Interviewer: The target is a bacterial DUF86 domain-containing protein.

Target sequence: MSRSDAEVLEDIAAAITSIRSHLQHGPISVEIVMDAVAMRLLEIGEAVKALDAETTNTEPEIRWRAIAGMRDFLAHHYFATNPEVVQAVIDQDLQPLADAVERMRARLRGPEDGA

Starting minibinder: SLEKRFSEIAGKFYNKLNDVDEETAEKSSARMKELMDEISASFENPEVSAEEIRAELDEMEAHKDEFLAIVASQ

Predicted structure:
């Protein structure tokens, strides 16, 4: 099913909110939390791959390739043996990505009096 | 453990993918993915020894080190 960048960005924002909710239940050293967070990060990595390059190029400070690559890392089912990789993404990328997504969503809406 | 070593090598590699140009990132990622797929299959194959998996991990680590050397040279 094809989706616009606006719809993809909405999904990314929702996944970030879900990660934050999961982390309120405990750290990723708790297996249930890790599984939930990993699933949301996998979804974010897929969503980032679906974004148009013109859209991601407006936010060049975001580690787009590293975030997309997390999907490949998580697909190999050994991520739980090294939670530090997942923790680093949470600590380094999550808030900058959330902020960038909000800017990109606003830009795609355009000014109210645009054509 | 060998699984922990696998995850550490992969994490260090993917964390730096934004630090090189697109062509380098694409080529290095394709090779890393190939190595990861082979090692994952080896973990599931009871006929593959830990010593053999270690040799595969040595190769994966060498690729990660070569990639990080490119990153450092940028």
């Amino acid at each position: 099913m094809s989706r616009s960048d606006a719809e993809v960005l909405e999904d990314i924002a929702a996944a970030i909110t879900s990660i934050r909710s999961h982390l309120q239940h405990g750290p990723i050293s708790v297996e249930i939390v890790m599984d939930a967070v990993a699933m949301r990060l996998l979804e974010i990595g897929e969503a980032v791959k679906a974004l148009d390059a013109e859209t991601t190029n407006t936010e060049p400070e975001i580690r787009w390739r590293a975030i997309a690559g997390m999907r490949d890392f998580l697909a190999h089912h050994y991520f739980a043996t090294n939670p530090e990789v997942v923790q680093a993404v949470i600590d380094q990328d999550l808030q900058p990505l959330a902020d960038a997504v909000e800017r990109m969503r606003a830009r795609l809406r355009g000014p109210e009096d645009g054509a | 453990s060998l699984e922990k070593r696998f995850s550490e090598i992969a994490g260090k590699f993917y964390n730096k993918l934004n630090d090189v140009d697109e062509e380098t990132a694409e080529k290095s990622s394709a090779r890393m993915k190939e190595l990861m797929d082979e090692i994952s299959a080896s973990f599931e194959n009871p006929e593959v020894s830990a010593e053999e998996i270690r040799a595969e991990l040595d190769e994966m680590e060498a690729h990660k080190d070569e990639f990080l050397a490119i990153v450092a040279s940028q």

Designer: Every structure here is a model, and every effect on binding is computed rather than measured.

Interviewer: What does the binder swap p.Glu8Lys do?

Designer: Glu8, in helix 1, only grazes target Asn82. Reversing its charge is predicted to leave binding about the same. Lysine also just brushes Asn82, probably too lightly to matter. The starting design remains the template, the best so far, on which variants are built.

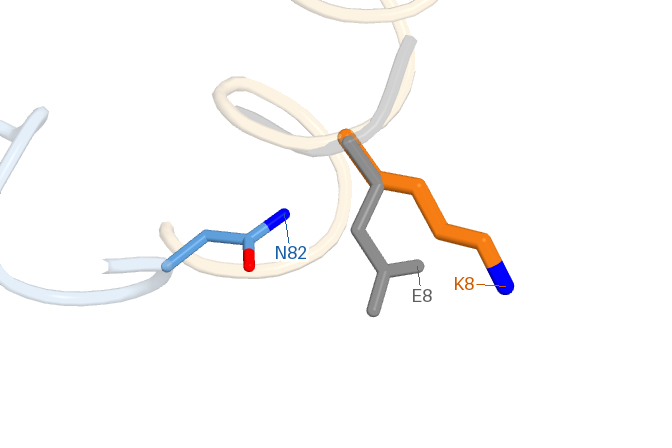
The p.Glu8Lys swap beside target Asn82, with the old side chain gray, the new one orange and the target blue. The close-ups each come from a single predicted structure, whose polar contacts are dashed; only those that persist from model to model count as bonds in the text.

Interviewer: And p.Asn15Gln, p.Asp21Pro and p.Phe43Tyr together?

Designer: Asn15 hydrogen-bonds to target Arg63, loop residue Asp21 brushes target Arg65, and Phe43 in helix 2 rests against target Tyr78. Predicted binding hardly moves, so the template stays. Gln15 retains only the backbone hydrogen bond, Pro21 makes no lasting contact, and Tyr43 sits much as phenylalanine does.

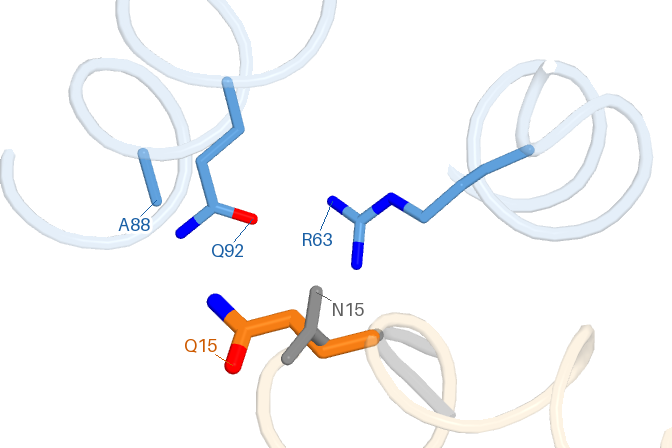
The p.Asn15Gln swap with target Arg63, Ala88 and Gln92.

Interviewer: What about p.Leu17Tyr, p.Glu22Arg and p.Phe43Asp?

Designer: Leu17 lies against target Arg65 and bonds to it through the backbone, Glu22 skims that arginine, and Phe43 meets target Tyr78. This variant is predicted to impair binding severely and is dropped. No reliable bound arrangement emerges. Crowding, repulsion between arginines or a lost aromatic contact could each contribute.

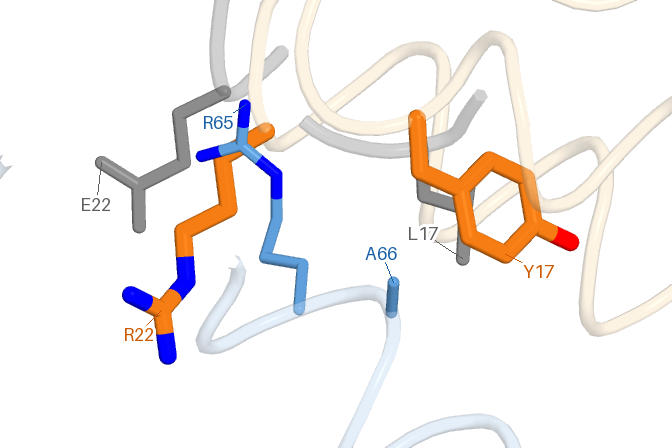
The p.Leu17Tyr and p.Glu22Arg swaps, overlaid on the earlier pose, with target Arg65 and Ala66.

Interviewer: How do p.Ser7Leu, p.Glu8His and p.Glu22Tyr fare?

Designer: Ser7 touches target Phe73 and hydrogen-bonds to target Thr81, while both glutamates are peripheral. The swaps are predicted to impair binding greatly, and none is kept. The binder's placement becomes uncertain. Leucine may be too bulky for serine's spot, but its effect isn't isolated.

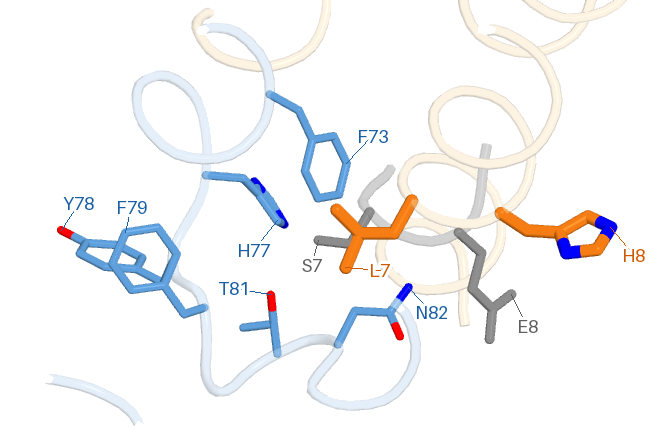
The p.Ser7Leu and p.Glu8His swaps with target Phe73, Tyr78, Thr81 and Asn82.

Interviewer: What happens with p.Glu3Leu, p.Tyr14Thr and p.Asn15Glu?

Designer: All sit in helix 1. Glu3 contacts target Tyr78 and Thr81, Tyr14 covers target Gly69, Asp72 and Phe73, and Asn15 bonds to target Arg63. The combination is predicted to impair binding, so the template stands. There is no trustworthy pose to inspect, though threonine plausibly leaves a gap where the ring sits.

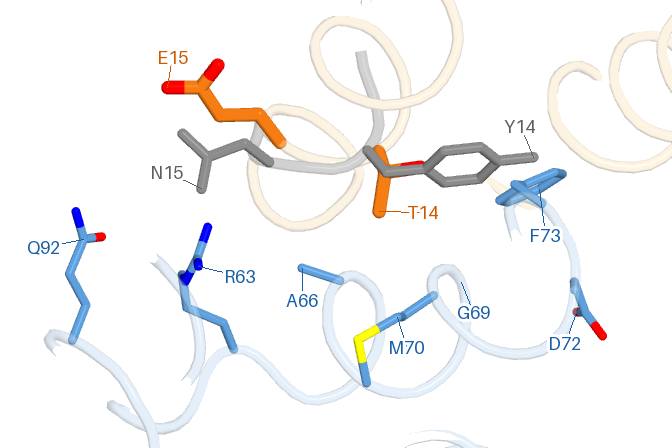
The p.Tyr14Thr and p.Asn15Glu swaps with target Arg63, Gly69, Asp72 and Phe73.

Interviewer: And p.Asn18Asp, p.Val20Leu and p.Ser73Glu?

Designer: Asn18, in helix 1, nestles against target Arg63 and Arg65 and hydrogen-bonds to the target backbone at Arg65 and Ala66. Val20 makes a backbone bond to that same Arg65, and Ser73 in helix 3 has no stable target contact. Binding is predicted to stay about level, leaving the template unchanged. Asp18 adds a bond to the backbone of target Trp64, while the other positions behave as before.

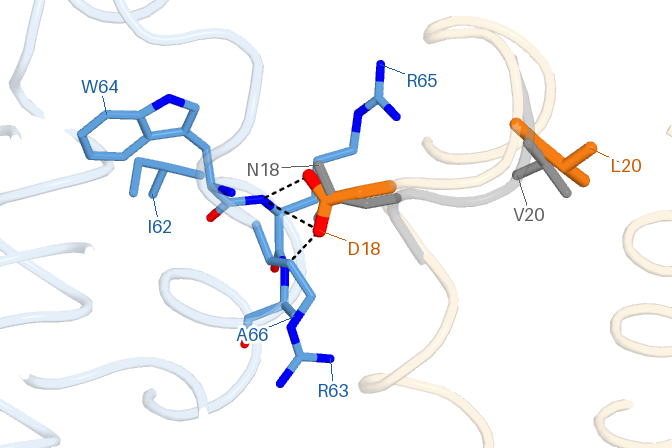
The p.Asn18Asp and p.Val20Leu swaps with target Ile62 through Ala66.

Interviewer: What does p.Glu8Leu do?

Designer: Glu8 has just its glancing contact with target Asn82. No real change in binding is predicted, and the swap isn't adopted. Leucine grazes Asn82 as lysine does, suggesting that charge matters little here in this template.

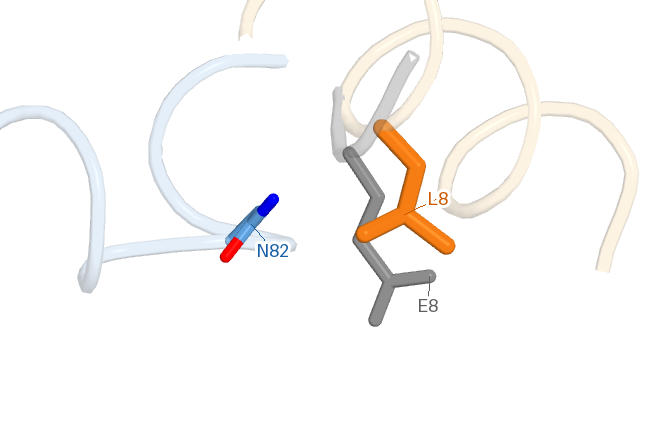
The p.Glu8Leu swap beside target Asn82.

Interviewer: What about p.Asn18Asp alone?

Designer: Asn18 again sits against target Arg63 and Arg65, bonding to the nearby backbone. This swap is predicted to improve binding, and the variant becomes the template. Asp18 keeps those contacts and adds the bond to target Trp64. A carboxylate probably suits the backbone NH groups at the start of a target helix, especially between arginines. Its earlier companion swaps apparently offset the benefit.

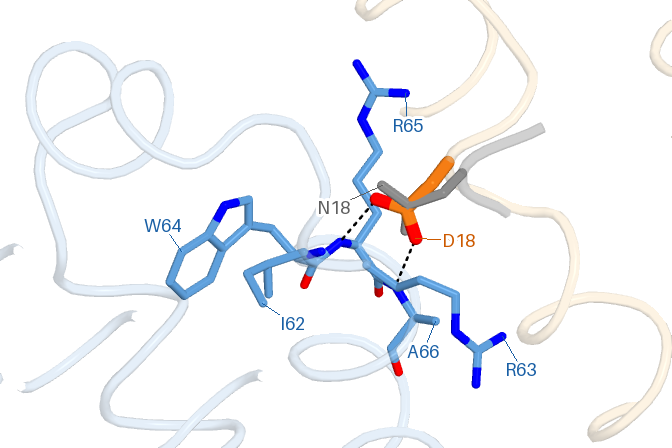
The p.Asn18Asp swap with target Ile62, Arg63, Trp64, Arg65 and Ala66.

Interviewer: How does that template respond to p.Tyr14Gln and p.Phe43Tyr?

Designer: Tyr14 lies over target Gly69, and Phe43 against target Tyr78. The pair is predicted to impair binding sharply and is discarded. Gln14 bonds to the Gly69 backbone, and Tyr43 merely skims target His77. Binder Phe6 and Met36 gain contact with target Phe73, but Ser7 loses a bond to the target's Tyr78 backbone. Since Tyr43 appears in an earlier neutral variant, I suspect the missing ring at 14.

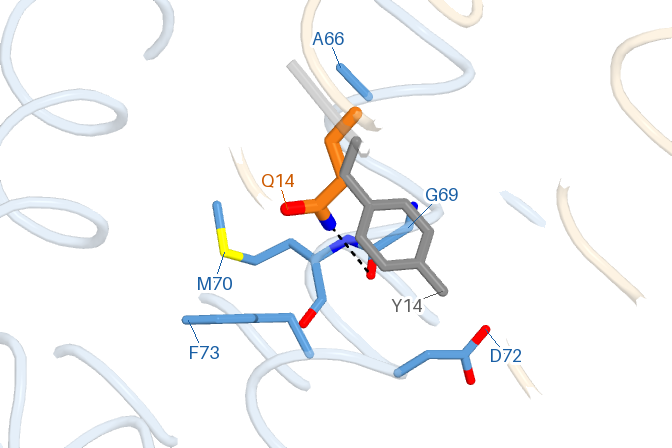
The p.Tyr14Gln swap with target Ala66, Gly69, Met70, Asp72 and Phe73.

Interviewer: And p.Glu3Thr, p.Val20Leu and p.Ala25Tyr?

Designer: Glu3 leans on target Tyr78, while Val20's backbone and Ala25 in helix 2 meet target Arg65. Together they are predicted to impair binding, so the template holds. Those contacts persist, and binder Glu22 even gains a salt bridge to Arg65, so the contacts don't explain the decline.

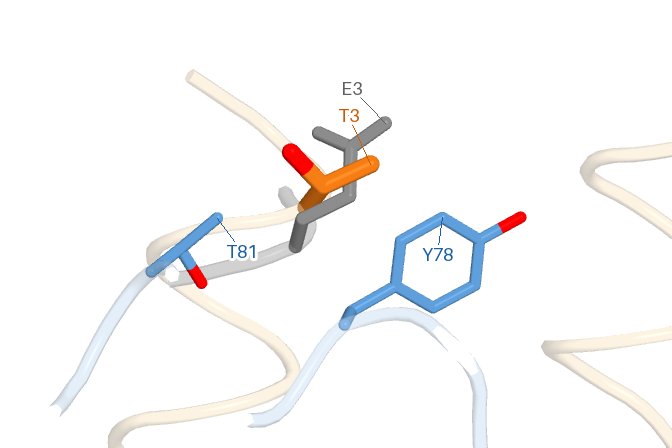
The p.Glu3Thr swap with target Tyr78 and Thr81.

Interviewer: What comes of p.Glu22Met?

Designer: Glu22, in helix 2, only brushes target Arg65. Methionine there is predicted to impair binding and isn't retained. It brushes Arg65 too, and binder Ser7 gains a bond to target Thr81. The contacts offer no clear cause, though losing negative charge near the arginine may count.

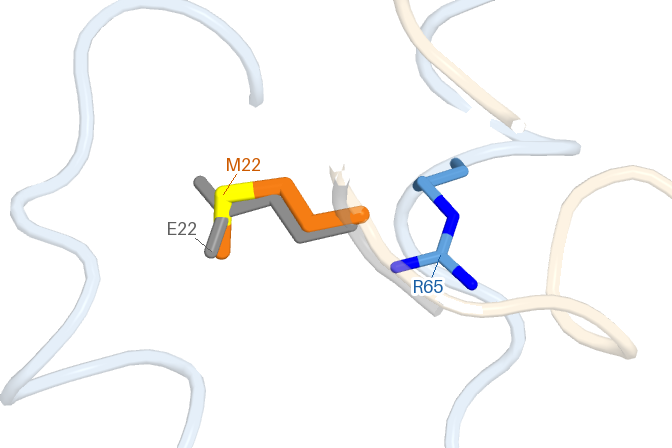
The p.Glu22Met swap beside target Arg65.

Interviewer: What about p.Gly11Phe with p.Met36Leu?

Designer: Gly11 in helix 1 has no consistent target contact, and Met36 in helix 2 rests on target His76. This variant is predicted to improve binding and takes over as the template. Phe11 reaches target Val85, Ala88 and Val89, while Leu36 settles against target Asp72 and Phe73. Binder Ser40 replaces Phe6 against target His76, and Ser7 trades its bond to target Tyr78 for one to Asn82. Burying that hydrophobic patch is a likely reason, although neither swap appears alone.

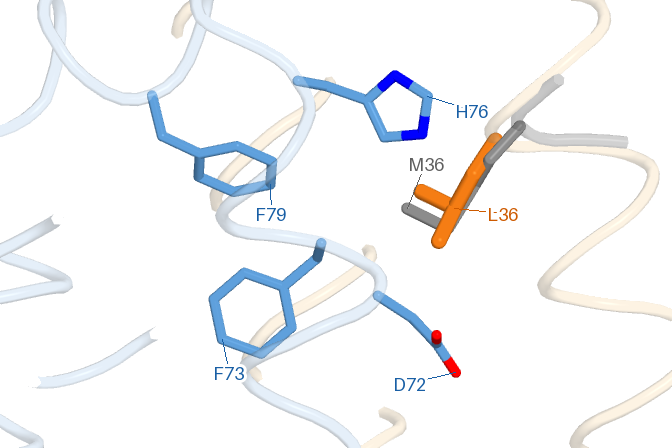
The p.Met36Leu swap with target Asp72, Phe73, His76 and Phe79.

Interviewer: How do p.Ser7Val and p.Tyr14Gln fare?

Designer: Ser7 now touches target Phe79 and bonds to target Asn82, and Tyr14 covers target Gly69 and Phe73. The swaps are predicted to impair binding heavily, and both are dropped. Val7 touches target Phe79 and Val85 but lacks the hydrogen bond. Gln14 meets target Ala66 and Phe73, bonding to the Ala66 backbone. Again, a flexible amide seems a poor substitute for a flat ring over glycine, though valine may share the blame.

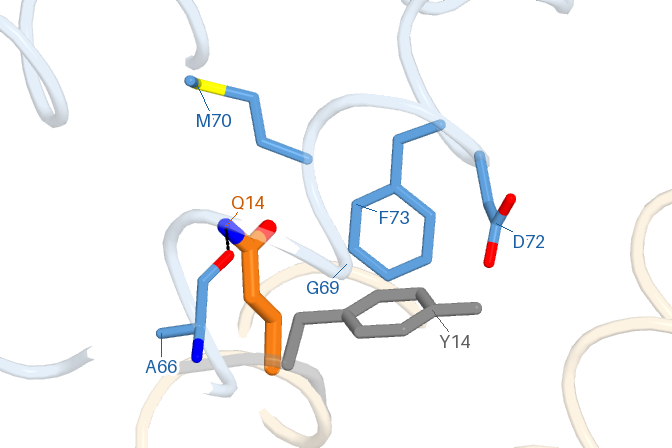
The p.Tyr14Gln swap among target Ala66, Gly69, Met70, Asp72 and Phe73.

Interviewer: And p.Ser29Asp, p.Ile39Thr and p.His63Phe?

Designer: Binder Ser29 and Ile39 in helix 2, and His63 in helix 3, make no sustained target contact. The trio is predicted to improve binding and enters the template. The new residues don't engage the target either. However, binder Lys33 gains a salt bridge to target Asp72, and Tyr14 reaches target Met70. Ser7 loses its bond to target Asn82, and Asp37 and Ser40 release target His76. The effect looks indirect, perhaps a shift in how the helices sit, and no single swap can be credited.

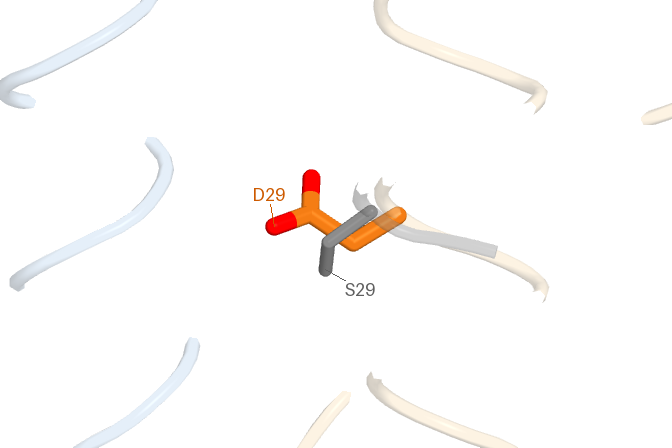
The p.Ser29Asp swap, with no target residue near enough to draw.

Interviewer: What do p.Glu8Tyr and p.Asp37Glu do?

Designer: Glu8 now lies near the like-charged target Glu84, and Asp37 grazes target His77. They are predicted to impair binding by a wide margin, so the template stays. Tyr8 only skims target Val85, and Glu37 presses against target His76. Binder Leu36 loses target His77, and Ser40 loses target Phe79. Disturbing helix 2 may outweigh any relief of charge repulsion.

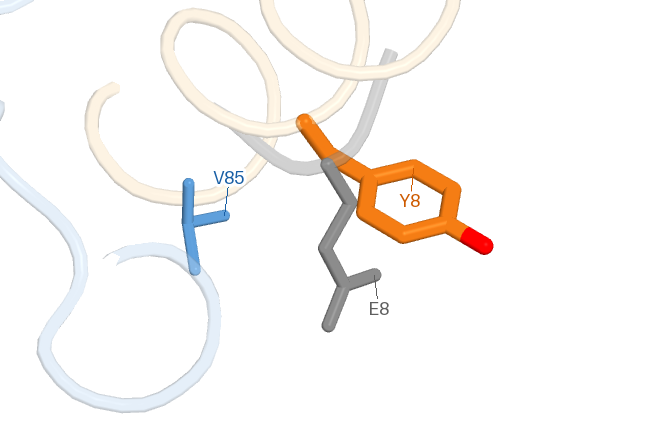
The p.Glu8Tyr swap beside target Val85.

Interviewer: What about p.Leu17Glu and p.Asp21Asn?

Designer: Leu17 lies along target Arg65 and makes a backbone bond to it, while Asp21 just brushes it. This pair is predicted to impair binding and is left out. Those contacts survive, Ser7 regains its bond to target Asn82, and Phe11 adds target Met70, so the cause isn't evident. Leucine may suit the arginine's hydrocarbon stem better, or Asp21's charge may help.

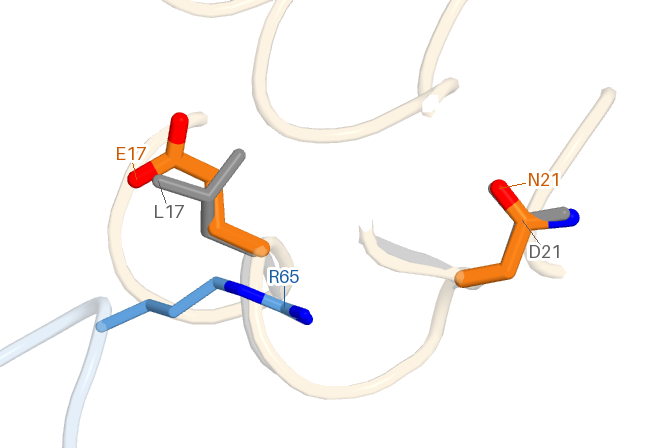
The p.Leu17Glu and p.Asp21Asn swaps beside target Arg65.

Interviewer: Which design comes out best overall?

Designer: The one carrying p.Gly11Phe, p.Asn18Asp, p.Ser29Asp, p.Met36Leu, p.Ile39Thr and p.His63Phe. Together these are predicted to improve binding greatly over the start, with a confidently modelled interface.

Final sequence: SLEKRFSEIAFKFYNKLDDVDEETAEKSDARMKELLDETSASFENPEVSAEEIRAELDEMEAFKDEFLAIVASQ

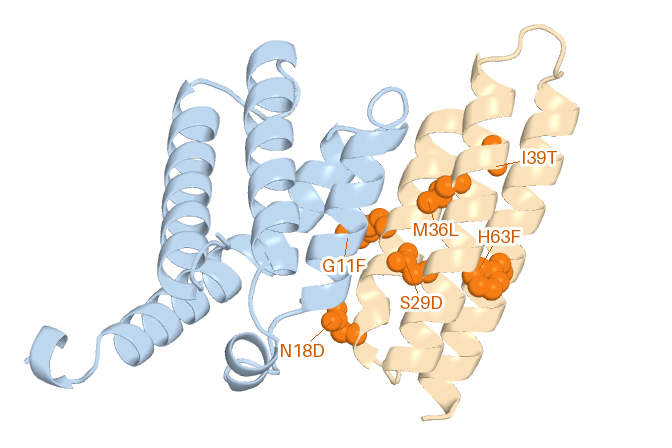
The final complex, with the target pale blue, the binder pale orange and side chains that differ from the start as orange spheres.

Interviewer: So what does this target want from a binder?

Designer: The predictions favor aspartate at binder position 18, bonding to the target backbone from Trp64 to Ala66. That is the only gain traced to a single swap. Nearby, binder Leu17, Ala25 and the Val20 backbone surround target Arg65, while polar Asn15 bonds to target Arg63 and Gln92.

They also favor aromatic rings on helix 1, with Phe11 on target Val85, Ala88 and Val89, and Tyr14 over target Gly69 and Met70. The binder's small Ser7 and Ala10 join its hydrophobic Phe6 and Leu36 around target Phe73. Along helix 2, Lys33 pairs with target Asp72, Ser40 bonds to target His77, and Phe43 meets target Phe79. These preferences rest on grouped swaps or modelled contacts alone, so they are less certain.

Interviewer: And what should a binder avoid?

Designer: Every variant that removes the ring at 14, or puts a larger hydrophobic residue at 7, is predicted to impair binding, as is every one replacing Leu17 or Glu22. Among those, only p.Glu22Met is isolated. An added hydrogen bond or salt bridge is no guarantee either. The predictions favor covering the target's hydrophobic surface while preserving the close fit and negative charge around its Arg65.